# Reading a Proline-Rich Surface: Nanobody Substitutions Against an Acetyltransferase Domain

How does a binder hold a surface that is mostly proline, with a patch of positive charge beside it? Proline offers a flat, greasy face but no backbone N–H to bond with, so shape and apolar contact have to do much of the work. Arginine asks for something else: negative charge, or a flat ring to lie against.

The target is an N-acetyltransferase domain-containing protein from Actinocatenispora. The binder is a nanobody, numbered here sequentially along its chain rather than by an antibody scheme.

Target sequence: MISVRPVPPDDAALTTLGVADPPPWALCLLAERDGTAVGCCVLTGAPPGPPGVVELVRIDTLVVLPGVAGAERALLTAAERFAARLGASAVLLAEYRPGIEVAGYRPTDDGYRKPLPQR

Starting nanobody: QVQLVESGGGLVQAGGSLRLSCAASGFSLPPLREGWYRQAPGKEREFVAAIWWEGGSTYYADSVKGRFTISRDNAKNTVYLQMNSLKPEDTAVYYCAVIGSDPDDPVDIDFYWGQGTQVTVSS

Predicted structure:
């Protein structure tokens, strides 16, 4: 079972996964399997705010350990649900990640974007 | 139903102090992170401070470090922002914000906002 939870930006698991010094405002999400860290992502862009004020949620970093089925999907799902709650129209994955198109992300000049359903 | 109610805003002279409060209700479990954001007219909303439930770790924007202190009273489910040495550039609407999750759906991370409280610092 892959679980996802937010963690402080100085959580030791982030450093272990190779993420250094995320901003204090970032929402850092940690994926775990049986209590062991297996991936993380760092959400930046616009700060959290009332619904309808955030245009885009940005994933600056998305790390998944090799061979851990479902970890990437769990992190993307959590980020997309969070972005939807903020009223964002899309999620931007701001790094090169071939094959992410199967998750609904389309290549753009600044990375990969997935449009979110509007309310 | 989750509700966040801010109080303690007002008009204060530069160099003065204010204490903001955010009373939270409707959570079935303790929130994961509580924090404060602010928005000045014509500017983007910015992070001010956060406190994490586990461990009680605190985080601050560089612009407020050494002047503002975030704290939590667990018995009252209330988060405070003590603002000292206030400057005119601290003038903004201050929002309480909370991250929570559903223990029955761990991927369900939710974000809650208060309605905001105005802080005006005169020169």
């Amino acid at each position: 079972m892959i679980s996802v939870r937010p963690v402080p930006p100085d959580d030791a698991a982030l450093t272990t996964l190779g993420v250094a010094d995320p901003p204090p405002w970032a929402l850092c999400l940690l994926a775990e399997r049986d209590g062991t860290a297996v991936g993380c992502c760092v959400l930046t862009g616009a700060p959290p705010g009332p619904p309808g004020v955030v245009e885009l949620v940005r994933i600056d970093t998305l790390v998944v350990l090799p061979g851990v089925a479902g970890a990437e999907r769990a992190l993307l799902t959590a980020a997309e649900r969070f972005a939807a709650r903020l009223g964002a129209s899309a999620v931007l994955l701001a790094e090169y990640r071939p094959g992410i198109e199967v998750a609904g992300y389309r290549p753009t000049d600044d990375g990969y974007r997935k449009p979110l359903p509007q309310r | 139903q989750v509700q966040l109610v801010e109080s303690g805003g007002g008009l204060v002279q530069a160099g003065g102090s204010l204490r903001l409060s955010c009373a939270a209700s409707g959570f079935s479990l303790p929130p994961l992170r509580e924090g404060w954001y602010r928005q000045a007219p014509g500017k983007e909303r910015e992070f001010v401070a956060a406190i994490w439930w586990e461990g009680g770790s605190t985080y601050y924007a560089d612009s407020v470090k050494g002047r503002f202190t975030i704290s939590r009273d667990n018995a009252k489910n209330t988060v405070y922002l003590q603002m000292n040495s206030l400057k005119p550039e601290d003038t903004a609407v201050y929002y309480c914000a909370v991250i929570g999750s559903d223990p029955d759906d761990p991927v369900d991370i939710d974000f809650y906002w208060g309605q905001g409280t105005q802080v005006t610092v005169s020169s």

On the target, loops supply Pro8, Pro9, Asp10, Pro24, Trp25 and Pro47 to Pro50. Strands add Val4, Arg5, Pro6, Leu27 and Leu29, and a helix presents Arg81, Phe82, Arg85 and Leu86. In the starting model, the binder's Trp52 and Tyr59 (CDR2) cover the first prolines, its Phe111 (CDR3) reaches Phe82 and Leu86, and its Asp105, Asp108 and Asp110 (CDR3) face the two helix arginines.

Structures and binding calls alike are computed estimates of interface quality, with no experiment behind them. Each mutant is built on the baseline, the best design so far, and replaces it only if predicted to be better.

## 1. Leu32 to Met with Trp52 to Ile

True or false: with Leu32 to Met and Trp52 to Ile, the binder no longer binds the target as well as the baseline? True; it is predicted to bind far less well. In the baseline, the binder's Leu32 (CDR1) touches target Pro6, and its Trp52 spans Pro6, Val7 and Pro8. The mutant's modelled pose is too uncertain to read new contacts from. A likely factor is that isoleucine lacks the broad aromatic face that suits prolines, though the two substitutions are not separated.

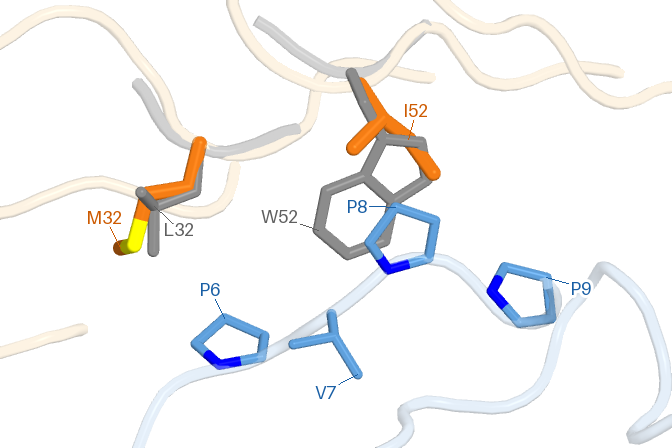
Leu32 to Met and Trp52 to Ile, laid onto the earlier design's pose, with the old side chains gray, the new ones orange, and target residues Pro6, Val7, Pro8 and Pro9 blue. In every panel, a dashed line is a polar contact in that particular model; only those that persist from model to model count as bonds in the text.

## 2. Tyr59 to Trp with Asp105 to Asn

True or false: the Tyr59 to Trp, Asp105 to Asn mutant would outperform the baseline? False; it is predicted to underperform. The binder's Tyr59 rests on target Pro8, Pro9, Asp10 and Pro24 and hydrogen-bonds to Asp10. Trp59 keeps most of that packing but loses Pro8 and the hydrogen bond. Asn105 drops the salt bridge that Asp105 makes with target Arg81, as expected once the charge is gone. Either loss could matter.

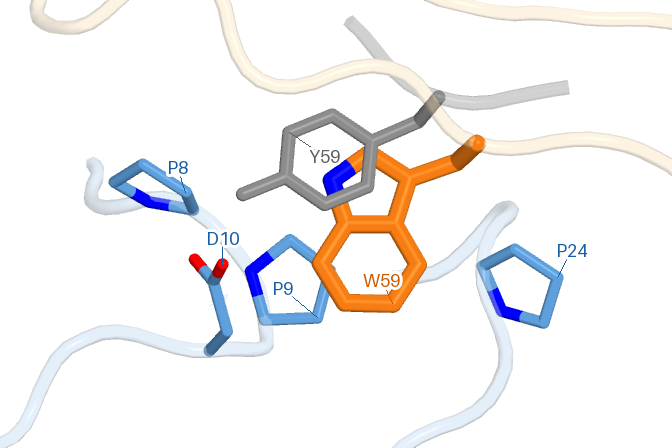
Tyr59 to Trp beside target residues Pro8, Pro9, Asp10 and Pro24.

## 3. Asp108 to Gly with Asp110 to Asn

What's the effect of Asp108 to Gly and Asp110 to Asn on binding? Neutral, by prediction. The binder's Asp108 bridges target Arg81 and Arg85, and its Asp110 bridges Arg85. Gly108 makes no steady contact, and Asn110 only packs against Arg85. Meanwhile the binder's Asp102 and Asp105 both form salt bridges with Arg85. The likely reading is that neighbouring acids make up for the lost charge.

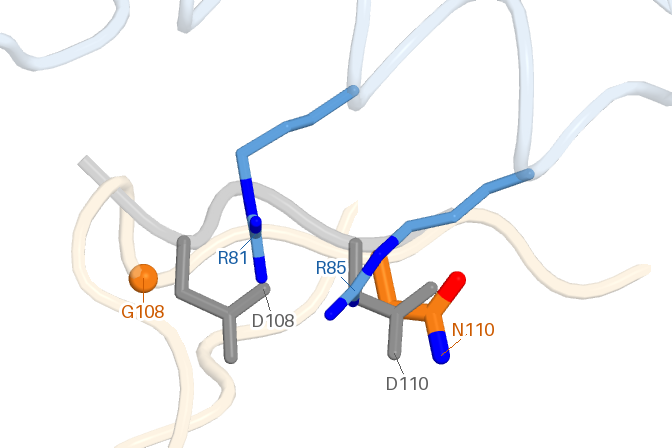
Asp108 to Gly and Asp110 to Asn beside target residues Arg81 and Arg85.

## 4. Arg33 to Pro with Tyr59 to Ser and Asp108 to Asn

Would Arg33 to Pro, Tyr59 to Ser and Asp108 to Asn be a step backward for this binder? Yes, a large one, by prediction. The binder's Arg33 (CDR1) only grazes target Pro24, Trp25 and Ala26, whereas Tyr59 and Asp108 hold the prolines and the arginines. The mutant's placement is not dependable enough to list contacts. Serine has no ring to lay on proline, which probably contributes, but three substitutions share the result.

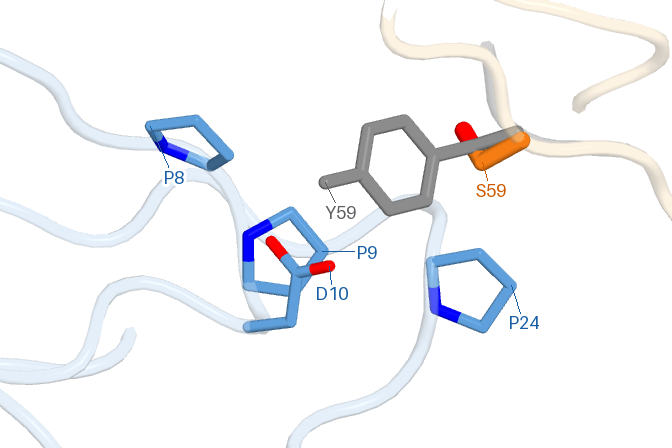
Tyr59 to Ser, laid onto the earlier design's pose, beside target residues Pro8, Pro9, Asp10 and Pro24.

## 5. Trp52 to Leu with Pro106 to Ala and Asp110 to Glu

Which direction does the affinity for the target move with Trp52 to Leu, Pro106 to Ala and Asp110 to Glu? Sharply downward, by prediction. The baseline's Trp52 covers target Pro6, Val7 and Pro8, Pro106 (CDR3) lightly meets Val4, and Asp110 bridges Arg85. Again the model gives no trustworthy pose. Glutamate keeps the negative charge, so the loss of the tryptophan ring is a plausible suspect, not a proven one.

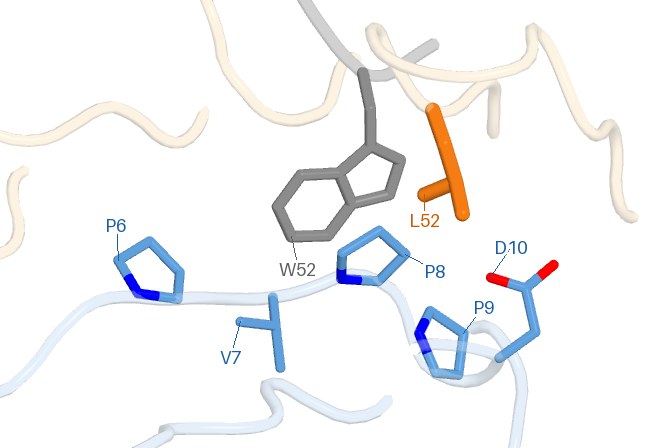
Trp52 to Leu beside target residues Pro6, Val7, Pro8, Pro9 and Asp10.

## 6. Arg33 to Gln with Tyr59 to Trp and Asp108 to Tyr

Could Arg33 to Gln, Tyr59 to Trp and Asp108 to Tyr weaken the interaction with the target? Yes, the prediction is weaker binding. Gln33 loses even the light touch of Arg33. Trp59 again gives up target Pro8 and the hydrogen bond to Asp10. Tyr108 packs on Arg81 and Arg85 but cannot replace the salt bridges of Asp108, since it carries no negative charge. Which change costs most stays open.

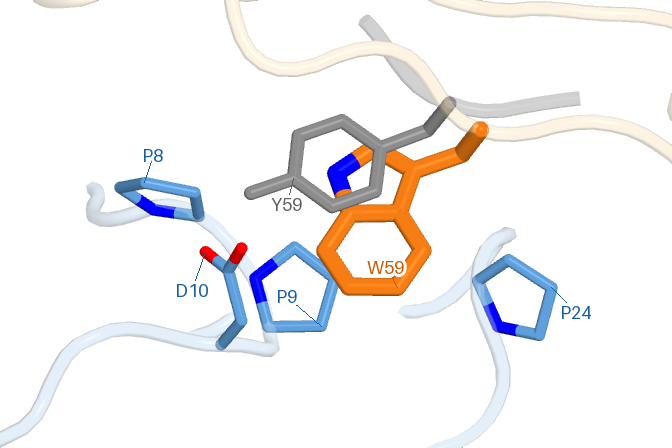
Tyr59 to Trp beside target residues Pro8, Pro9, Asp10 and Pro24.

## 7. Gly55 to Thr with Asp110 to Tyr

True or false: with Gly55 to Thr and Asp110 to Tyr, the binder no longer binds the target as well as the baseline? False; it is predicted to bind better. Position 55 (CDR2) has no steady contact before or after. Tyr110 trades the salt bridge with target Arg85 for packing alone, and the binder's framework Tyr95 now meets Pro50. An aromatic ring can lie well against arginine's flat end, which may help here. Thr55 and Tyr110 both enter the baseline.

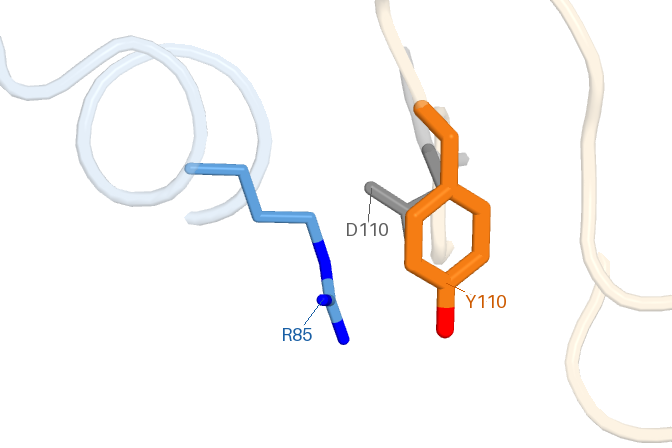
Asp110 to Tyr beside target residue Arg85.

## 8. Leu32 to Ile with Ser57 to Tyr

True or false: the Leu32 to Ile, Ser57 to Tyr mutant would outperform the baseline? False; it is predicted to do far worse. The contacts do not explain why. Ile32 still meets target Pro6, and Tyr57 (CDR2) packs on Pro8 and Asp10, where Ser57 made only slight contact with Asp10. The binder's Arg45 (framework) and Tyr110 even gain hydrogen bonds, to the backbone of Pro48 and to Arg85. More listed contacts need not mean a better interface.

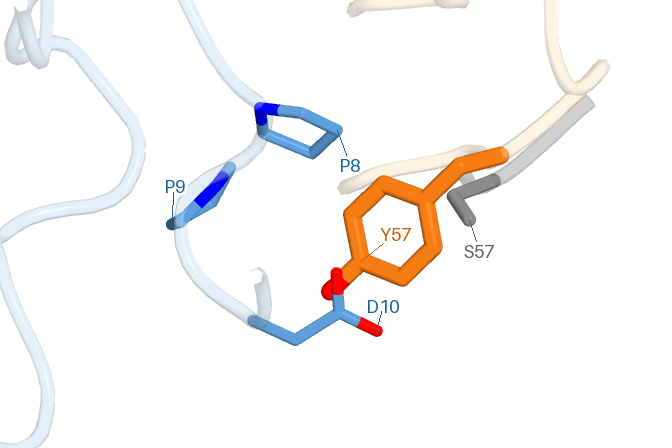
Ser57 to Tyr beside target residues Pro8, Pro9 and Asp10.

## 9. Pro30 to Ile with Arg33 to Asn and Phe111 to Gln

What's the effect of Pro30 to Ile, Arg33 to Asn and Phe111 to Gln on binding? Negative, by prediction. Position 30 (CDR1) stays out of contact. Asn33 loses the hydrogen bond from Arg33 to the backbone of target Trp25. Phe111 packs on Pro48, Phe82 and Leu86, while Gln111 keeps only Leu86. The binder's Tyr37 and Tyr95 also lose Pro47 and Pro50. A polar side chain is probably a poor fit for this greasy patch.

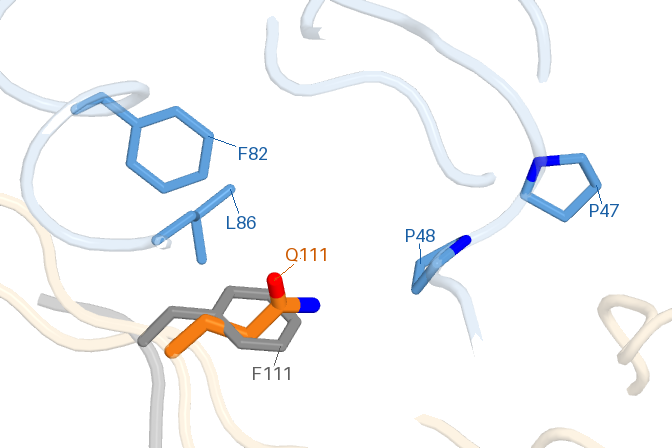
Phe111 to Gln beside target residues Pro47, Pro48, Phe82 and Leu86.

## 10. Trp53 to Val with Val107 to Ala

Would Trp53 to Val and Val107 to Ala be a step backward for this binder? No, a step forward, by prediction. Position 53 (CDR2) makes no steady contact either way. Val107 (CDR3) packs on target Val4, Ala78 and Arg81; Ala107 keeps only Val4 but adds a backbone-to-backbone hydrogen bond with it. The binder's Pro106 gains Arg5, the backbone of its Ile109 bonds to Arg85, and Phe111 loses Phe82. The smaller side chain may let the loop sit closer. Val53 and Ala107 carry forward.

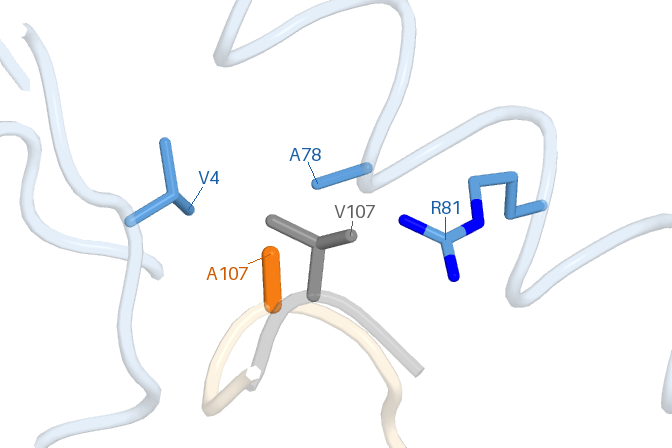
Val107 to Ala beside target residues Val4, Ala78 and Arg81.

## 11. Arg33 to Leu with Ile109 to Thr and Phe111 to Asp

Which direction does the affinity for the target move with Arg33 to Leu, Ile109 to Thr and Phe111 to Asp? Far downward, by prediction. In the baseline, the binder's Ile109 packs on target Pro6, Leu27, Leu29 and Phe82, and Phe111 on Pro48 and Leu86. No reliable pose emerges for the mutant. Placing a charge and a polar group among apolar residues is a likely cause, with the share of each unknown.

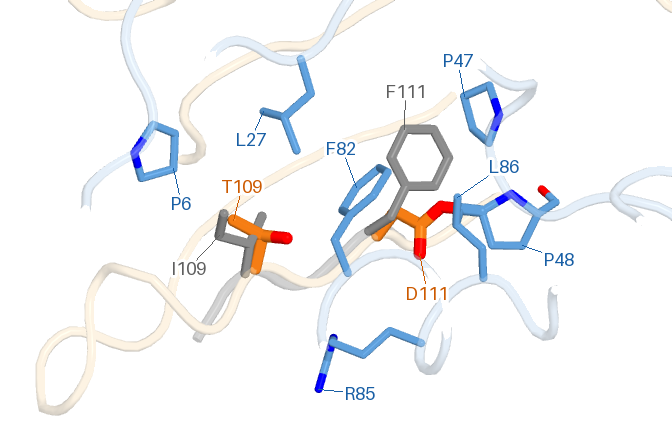
Ile109 to Thr and Phe111 to Asp beside target residues Pro6, Leu27, Pro47, Pro48, Phe82, Arg85 and Leu86.

## 12. Pro30 to Thr with Ile99 to Leu and Gly100 to Ala

Could Pro30 to Thr, Ile99 to Leu and Gly100 to Ala weaken the interaction with the target? Unlikely; the prediction is stronger binding. Positions 30 and 100 lack steady contacts throughout. Ile99 (CDR3) just grazes target Leu27, while Leu99 packs on Leu27 and Phe82, apolar against apolar. The binder's Arg33 and Arg45 gain hydrogen bonds to the backbones of Ala26 and Pro50, and Phe111 exchanges Leu86 for Phe82. Thr30, Leu99 and Ala100 join the baseline.

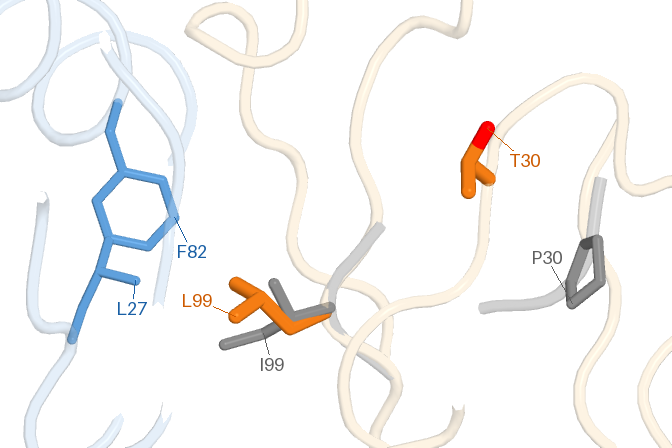
Pro30 to Thr and Ile99 to Leu, with target residues Leu27 and Phe82.

## 13. Trp52 to Tyr with Tyr59 to Lys and Leu99 to Met

True or false: with Trp52 to Tyr, Tyr59 to Lys and Leu99 to Met, the binder no longer binds the target as well as the baseline? True; it is predicted to bind less well. Tyr52 keeps target Pro8 and Pro9 but loses Pro6 and Val7. Lys59 packs on Pro9, Asp10 and Pro24 and gains a salt bridge with Asp10, where the binder's Ser57 also adds a hydrogen bond. Met99 loses Phe82. The new polar contacts apparently do not repay the lost apolar cover.

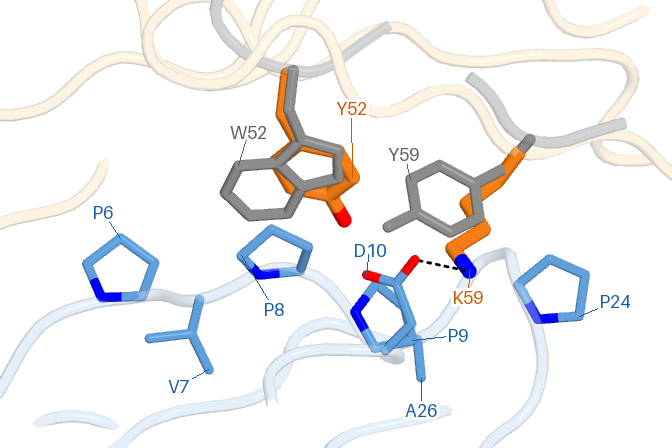
Trp52 to Tyr and Tyr59 to Lys beside target residues Pro6, Val7, Pro8, Pro9, Asp10, Pro24 and Ala26.

## 14. Asp105 to Ser with Asp108 to Glu and Tyr110 to Pro

True or false: the Asp105 to Ser, Asp108 to Glu, Tyr110 to Pro mutant would outperform the baseline? False; it is predicted to underperform. Ser105 loses a slight contact with target Arg81, Glu108 bridges Arg81 instead of Arg85, and Pro110 still packs on Arg85. The binder's Leu99, Ile109 and Phe111 gain Pro6, Leu29 and Leu86. Against that, Arg45 loses its bond to the Pro50 backbone, Pro106 loses Arg5, and Ala107 loses its backbone bond with Val4. Proline's lack of an aromatic ring may be part of it.

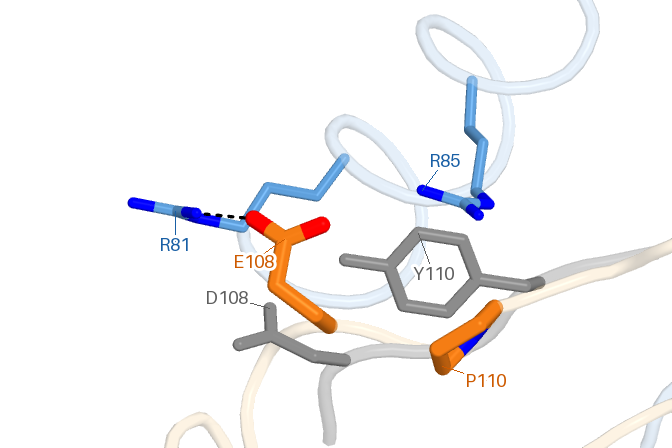
Asp108 to Glu and Tyr110 to Pro beside target residues Arg81 and Arg85.

## 15. Pro31 to Ile with Leu32 to Phe and Glu34 to Met

What's the effect of Pro31 to Ile, Leu32 to Phe and Glu34 to Met on binding? Positive, by prediction. Positions 31 and 34 (CDR1) touch nothing steadily. Leu32 meets only target Pro6, while Phe32 reaches both Pro6 and Leu27, probably because its ring is larger. The binder's Phe111 regains Leu86, while Arg33 loses its bond to the Ala26 backbone and Leu99 loses Leu27. Ile31, Phe32 and Met34 enter the baseline.

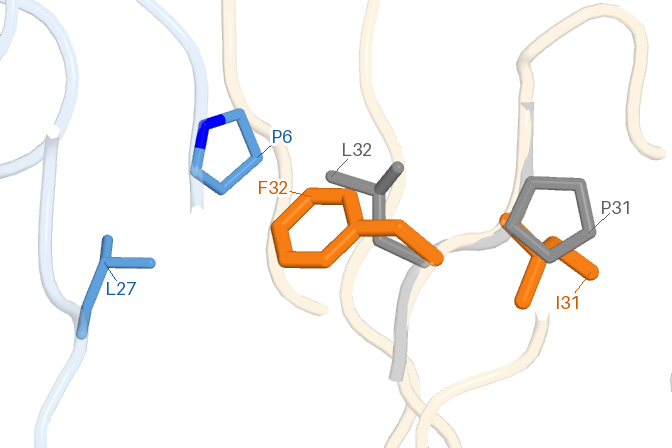
Pro31 to Ile and Leu32 to Phe, with target residues Pro6 and Leu27.

## 16. Arg33 to Pro with Tyr110 to Asn

Would Arg33 to Pro and Tyr110 to Asn be a step backward for this binder? Yes, a large one, by prediction. Pro33 cannot make Arg33's side-chain hydrogen bond to the backbone of target Trp25. Asn110 still packs on Arg85 but loses Tyr110's hydrogen bond to it. Elsewhere the binder's Phe32 loses Leu27, Pro106 loses Arg5, and Ala107 loses its backbone bond with Val4. The damage spreads beyond the two sites, and neither substitution can be blamed alone.

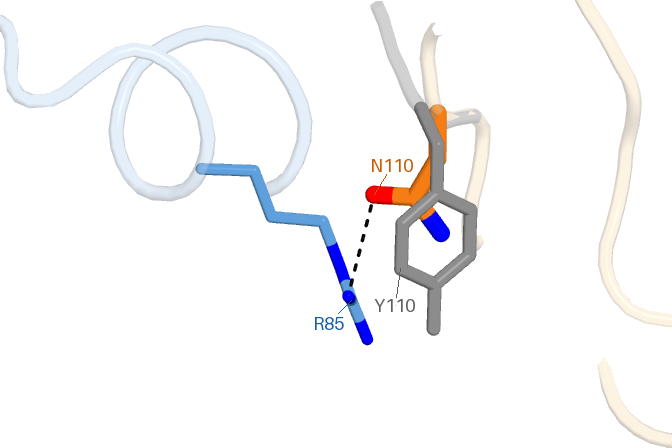
Tyr110 to Asn beside target residue Arg85.

## 17. Tyr59 to Phe with Ala107 to Lys and Asp108 to Glu

Which direction does the affinity for the target move with Tyr59 to Phe, Ala107 to Lys and Asp108 to Glu? Nowhere, by prediction; it stays put. Phe59 loses the hydrogen bond to target Asp10 but keeps the packing and adds Pro24. Lys107 retains both contacts with Val4. Glu108 bridges Arg81 and Arg85, while the binder's Asp105 and Tyr110 lose their bonds to those arginines, and Ser57 gains one to Asp10. The gains and losses seem to balance. The baseline stands.

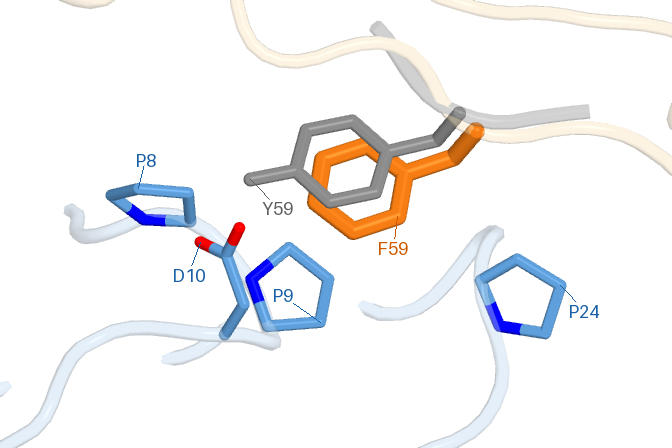
Tyr59 to Phe beside target residues Pro8, Pro9, Asp10 and Pro24.

## The design that stands

The overall best is the baseline set by the Pro31 to Ile, Leu32 to Phe, Glu34 to Met mutant, predicted to bind far better than the starting nanobody.

Final nanobody: QVQLVESGGGLVQAGGSLRLSCAASGFSLTIFRMGWYRQAPGKEREFVAAIWVETGSTYYADSVKGRFTISRDNAKNTVYLQMNSLKPEDTAVYYCAVLASDPDDPADIYFYWGQGTQVTVSS

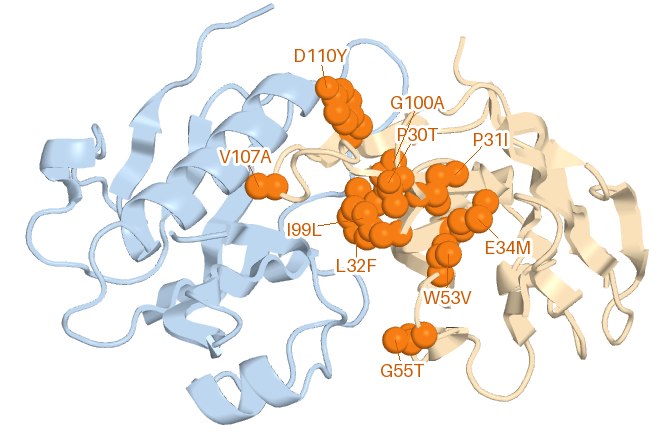
The whole final complex, with the target pale blue, the binder pale orange, and the side chains that differ from the start shown as orange spheres.

## What this target wants from a binder

The predictions favor broad apolar cover over the prolines. At binder position 52, tryptophan outlasts isoleucine, leucine and tyrosine, though each was tried in company. Position 59 seems to want a single aromatic ring: phenylalanine appears in a tie, while tryptophan, serine and lysine appear only in weaker mutants. At position 32, phenylalanine arrives with a gain, and methionine and isoleucine with large losses.

Around target Leu27, Phe82 and Leu86, the predictions favor Leu99, Ile109 and Phe111. Polar or charged replacements at 109 and 111 are best avoided. Position 107 suits a small residue beside Val4, though lysine is tolerated in a tie.

The helix arginines want acid nearby, but no single acid is clearly essential: losing Asp108 and Asp110 together costs nothing in the starting design. Tyrosine at 110 comes with a gain, while proline and, in the later design, asparagine come with losses. Arg33 is worth keeping, since every mutant that replaces it is predicted to be weaker, always alongside other changes. Adding bulk at position 57 is a risk the contacts would not reveal.